# Designing a minibinder against a Rhodospirillales response regulator

A phenylalanine on one helix of the target, a response regulator from Rhodospirillales, presents its ring between charged residues and a hydrophobic patch. A 69-residue minibinder covers this site with two helices. All structures and binding effects described here are computed, and none has been measured.

Target sequence: MIDAPVKRVLVIDDDQGFRDFARDAALSQGWAVETAANGQGGCTAFTRFKPDVVVLDIVMPEMDGFEVLRWFAQSGAVAKFIVLTGYNPDYANAAEKLGGAMGLNQVQMLTKPVRLATLVAAIAG

Starting binder: PSLAERAYGHALRERALARGLIYFQALLDKGISSKESLKRFEDLMKEFKKVKTIEDLDALFKEKMAEVN

That phenylalanine is target F66. At the start, the binder's first helix runs from target V59 and P61 past Y91 to K97 and L98, while its second reaches from target M102 to E67 and R70. Each variant is built on the working design, the best so far, and compared with it.

1. What does K49E do on the binder's second helix? The variant is predicted to bind worse, so lysine stays. Binder K49 forms a salt bridge with target E67 and a hydrogen bond to the backbone of target E62. Glutamate loses both and puts negative charge near target D64 and E67, which probably repel it.

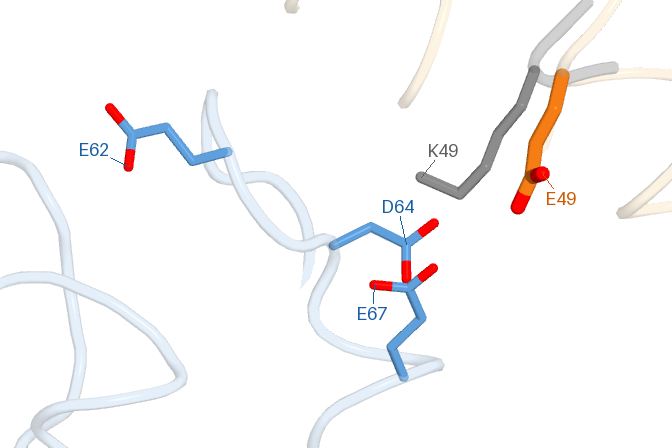
Binder K49E with target E62, D64 and E67, showing the old side chain in gray, the new in orange and target residues in blue. Only one of the repeated predictions is pictured each time, with dashes for its possible hydrogen bonds; the text follows the consensus of the predictions, so the two can differ.

2. How do A18K on the first helix and M45H on the second fare together? Predicted binding is better, and both enter the working design. Binder K18 keeps alanine's contact with target Y87 and also reaches Y91. Binder H45 hydrogen-bonds to target D64, which methionine only grazed. Either substitution could account for the gain.

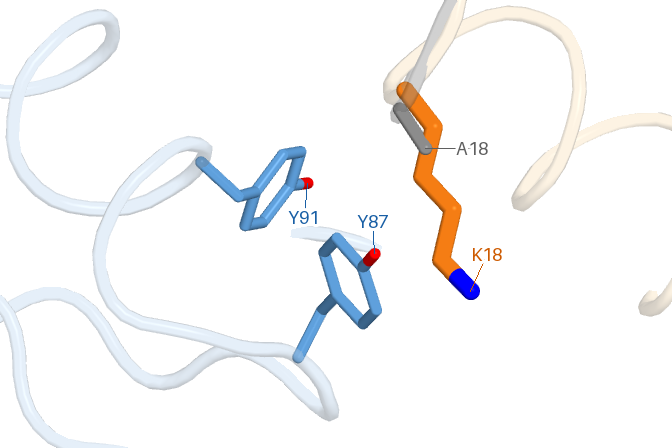
Binder A18K with target Y87 and Y91.

3. Does E42D, a shorter acid on the second helix, make a difference? Predicted binding is essentially unchanged, and E42 stays. Aspartate keeps the salt bridge to target R70 but no longer rests against it, suggesting that charge matters more than length here.

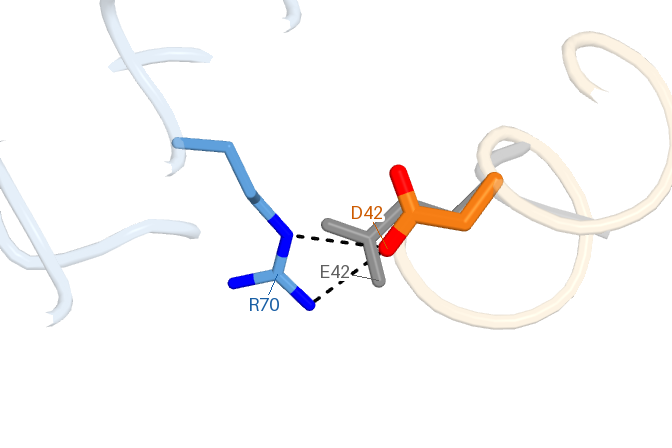
Binder E42D with target R70.

4. What follows from L21Y on the first helix? This variant is expected to bind worse and is set aside. Leucine touches target F66 and A95, whereas tyrosine lies against target D90, Y91 and A94. The larger, more polar side chain may not fit leucine's hydrophobic niche.

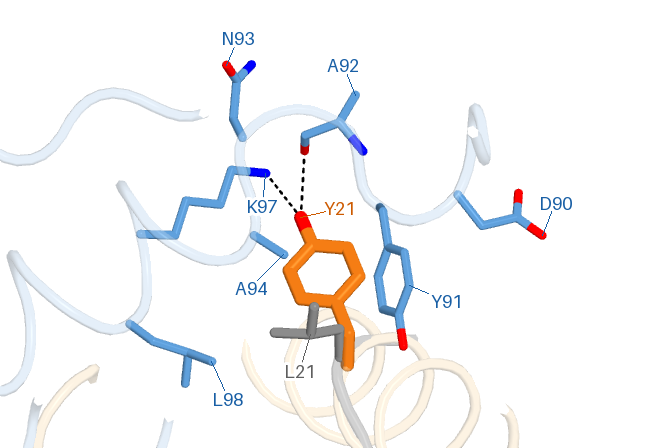
Binder L21Y with nearby target residues, including D90, Y91 and A94.

5. What about F24I, farther along that helix? It is predicted to bind far worse, so F24 remains. Isoleucine keeps the contact with target L98 but trades K97 for A94, and binder L17 and L21 both lose target F66. The flat ring may help seat the whole helix in a way that a branched side chain cannot.

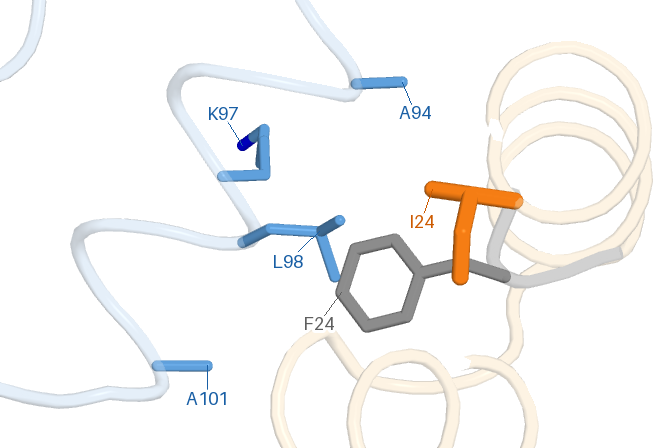
Binder F24I with target A94, K97, L98 and A101.

6. How does the design respond to R13N on the first helix? Modelled binding gets worse, and arginine is retained. Binder R13 lies along target M60 and P61, while asparagine hydrogen-bonds to the M60 backbone. Binder L17 and L21 also lose target F66, so new contacts here and elsewhere apparently fail to replace the lost packing.

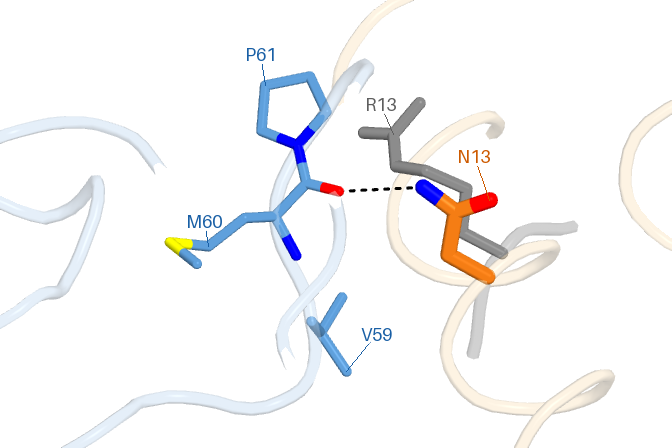
Binder R13N with target V59, M60 and P61.

7. What happens when L17A shortens a side chain on the first helix? The variant is predicted to bind better and becomes the working design. Leucine touches target I58, V59 and F66; alanine keeps only F66, which binder H45 now meets too. Less bulk may let the helices settle around that ring, though the contacts alone do not establish why.

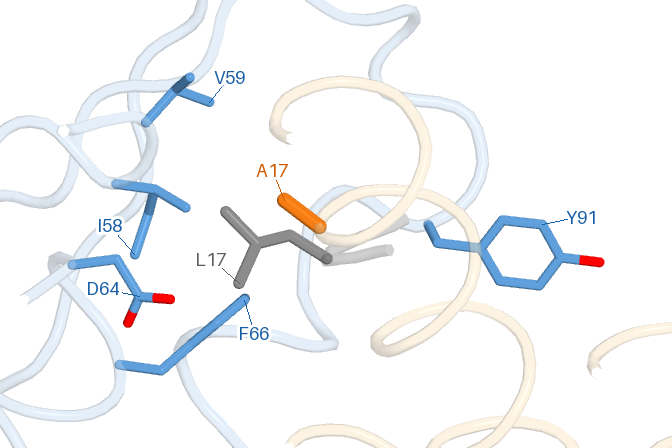
Binder L17A with target I58, V59, D64, F66 and Y91.

8. What is the effect of L3I, near the binder's N terminus? Binding is predicted to stay about the same, and L3 is kept. Neither side chain makes a lasting contact with the target, which probably explains the indifference.

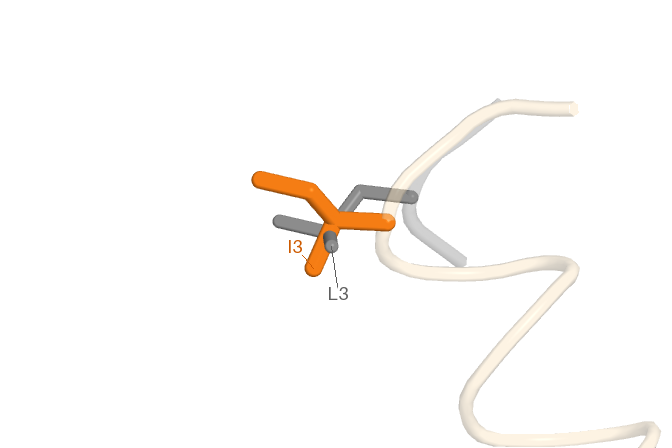
Binder L3I, with no target residue near enough to draw.

9. How does G20L, in the first helix, turn out? Better binding is predicted, and L20 joins the working design. Glycine has no stable contact, while leucine reaches target F66. Covering more of that ring is a likely benefit, and leucine also generally favors a helix more than glycine does.

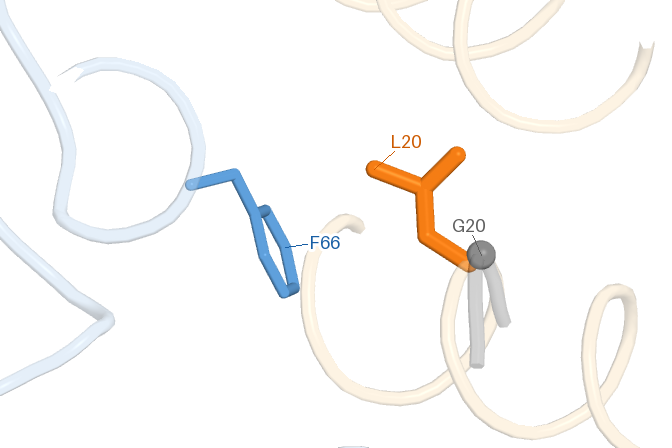
Binder G20L with target F66.

10. What comes of pairing L28K on the first helix with F41Y on the second? The pair is predicted to bind much worse and is dropped. Binder L28 rests against target K97, but lysine makes no steady contact, perhaps because the like charges repel. Binder Y41 keeps phenylalanine's contacts with target F66 and L98 while bringing a hydroxyl into hydrophobic surroundings. The two effects cannot be separated.

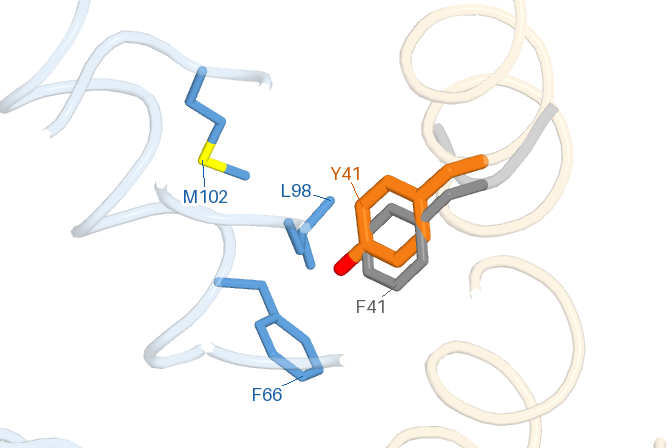
Binder F41Y with target F66, L98 and M102.

11. And R13Y with F24S, both on the first helix? Computed binding is far worse, so neither is kept. Tyrosine touches target P61 as arginine does, while serine retains target L98 and loses K97. Removal of the binder's F24 ring is a plausible cause, given F24I, but R13Y may contribute.

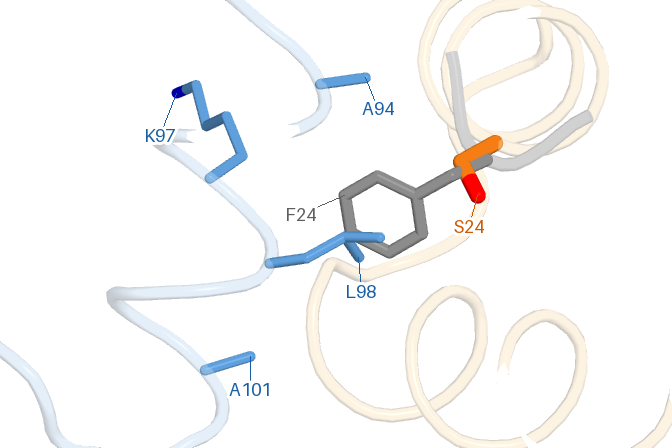
Binder F24S with target A94, K97, L98 and A101.

12. What does a positive charge do in L20K? The variant is expected to bind much worse, and leucine stays. Lysine still touches target F66 and adds a salt bridge to target D64, but binder H45 loses its hydrogen bond to D64 and binder A17 loses F66. The charge may compete with the histidine and be costly to bury beside the ring.

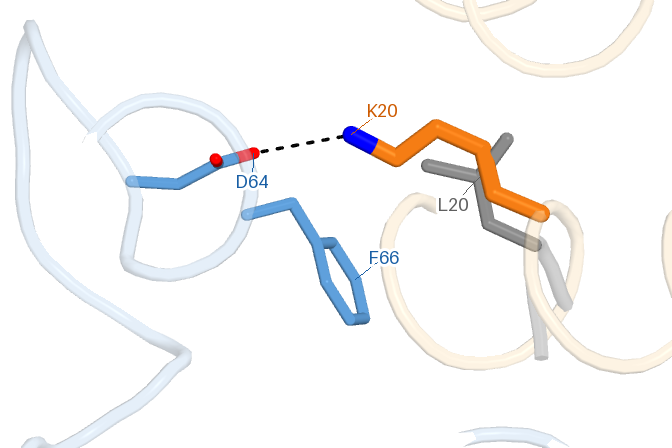
Binder L20K with target D64 and F66.

13. How do F24I and H45F, one on each helix, behave together? They give far worse predicted binding and are discarded. Binder I24 again loses target K97. Binder F45 touches target M63, F66 and E67 but cannot make histidine's hydrogen bonds to target D64 and R70. Since F24I alone was already very costly, the share due to H45F is unknown.

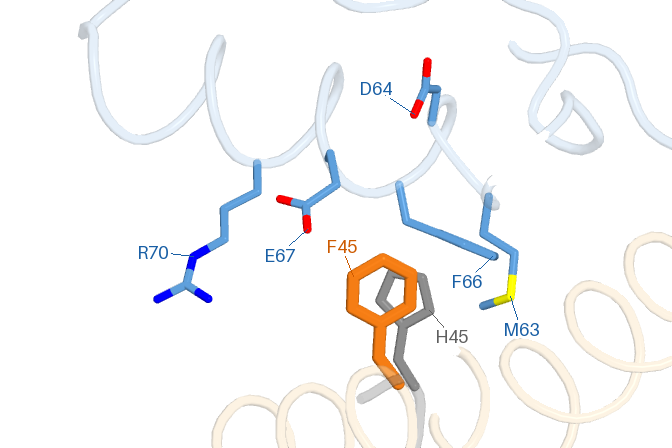
Binder H45F with target M63, D64, F66, E67 and R70.

14. What if L20Y puts a ring on the first helix? Binding is predicted to be worse, leaving L20 in place. Tyrosine keeps contact with target F66 and hydrogen-bonds to target D64, yet binder A17 loses F66 and binder I22 loses target D90. The bulkier side chain may disturb its neighbors' fit.

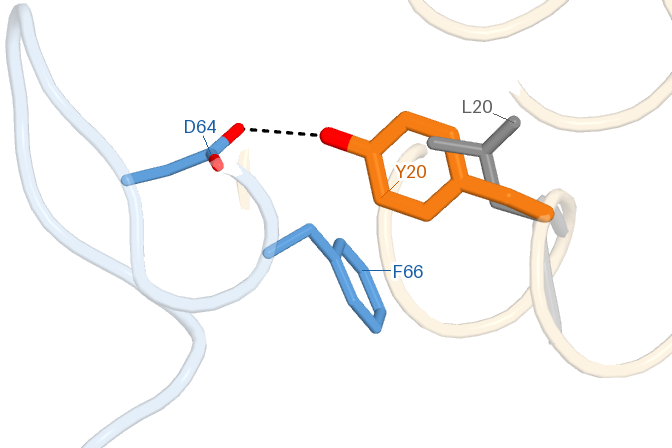
Binder L20Y with target D64 and F66.

15. Where does L38W on the second helix lead? This variant is modelled to bind worse and is not adopted. Tryptophan keeps leucine's contacts with target A101 and M102 and adds L98. However, binder K18 and L21 lose target Y91, suggesting that the extra bulk shifts the first helix.

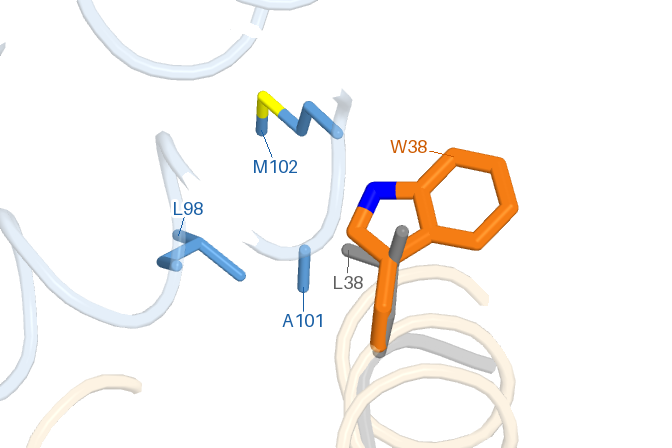
Binder L38W with target L98, A101 and M102.

16. What does H45Y do on the second helix? It is predicted to bind far worse, so histidine remains. Tyrosine keeps the hydrogen bond to target D64 but exchanges the one to R70 for one to E67. Binder K49 also loses its bond to the target E62 backbone and its salt bridge to D64. The longer side chain probably disrupts this polar network.

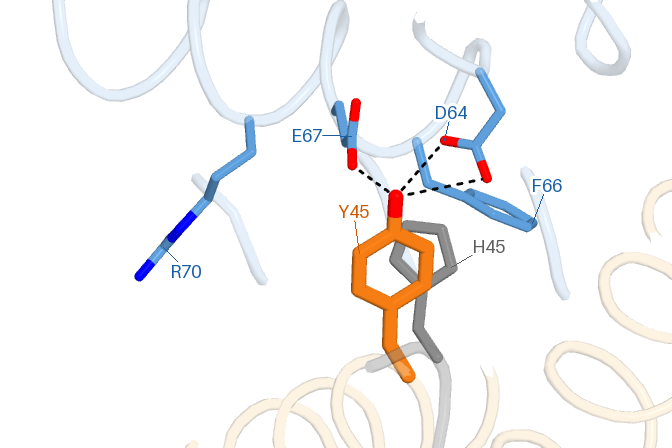
Binder H45Y with target D64, F66, E67 and R70.

The best design overall is variant 9, which carries L17A, A18K, G20L and M45H. It is predicted to bind far better than the starting binder, and its interface is modelled with confidence.

Final binder: PSLAERAYGHALRERAAKRLLIYFQALLDKGISSKESLKRFEDLHKEFKKVKTIEDLDALFKEKMAEVN

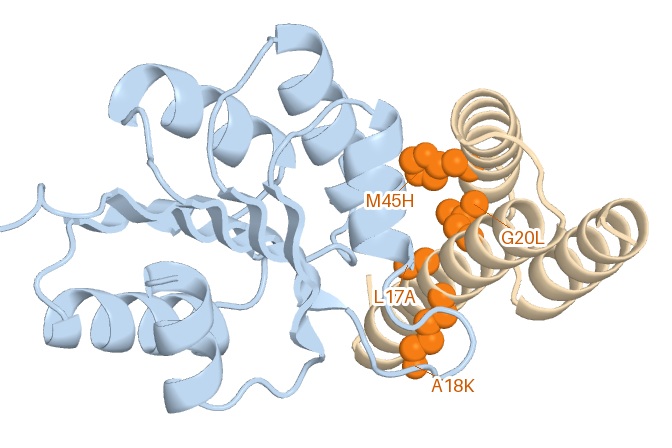
The final complex, with the target in pale blue, the binder in pale orange and side chains that differ from the start as orange spheres.

Against this target, the predictions favor a close hydrophobic fit around target F66 and L98. On the binder, that means a small alanine at 17, leucines at 20 and 21, and phenylalanine at 24, with F41 touching both target residues. At the edges, binder R13 lies along target P61, K18 against target Y91, L28 against target K97, and L38 against target A101 and M102. The preferences at binder positions 18, 28 and 41 rest only on paired substitutions.

Beside the hydrophobic patch, the predictions favor matched polar partners: binder H45 linking target D64 and R70, and a positive binder K49 facing target D64 and E67. Either acid at binder position 42 can pair with target R70.

They disfavor an acid at binder position 49, asparagine at 13, loss of the ring at 24, lysine at 20, and larger aromatic side chains at 20, 21, 38 or 45. A new hydrogen bond or salt bridge does not ensure better predicted binding when neighboring contacts are lost.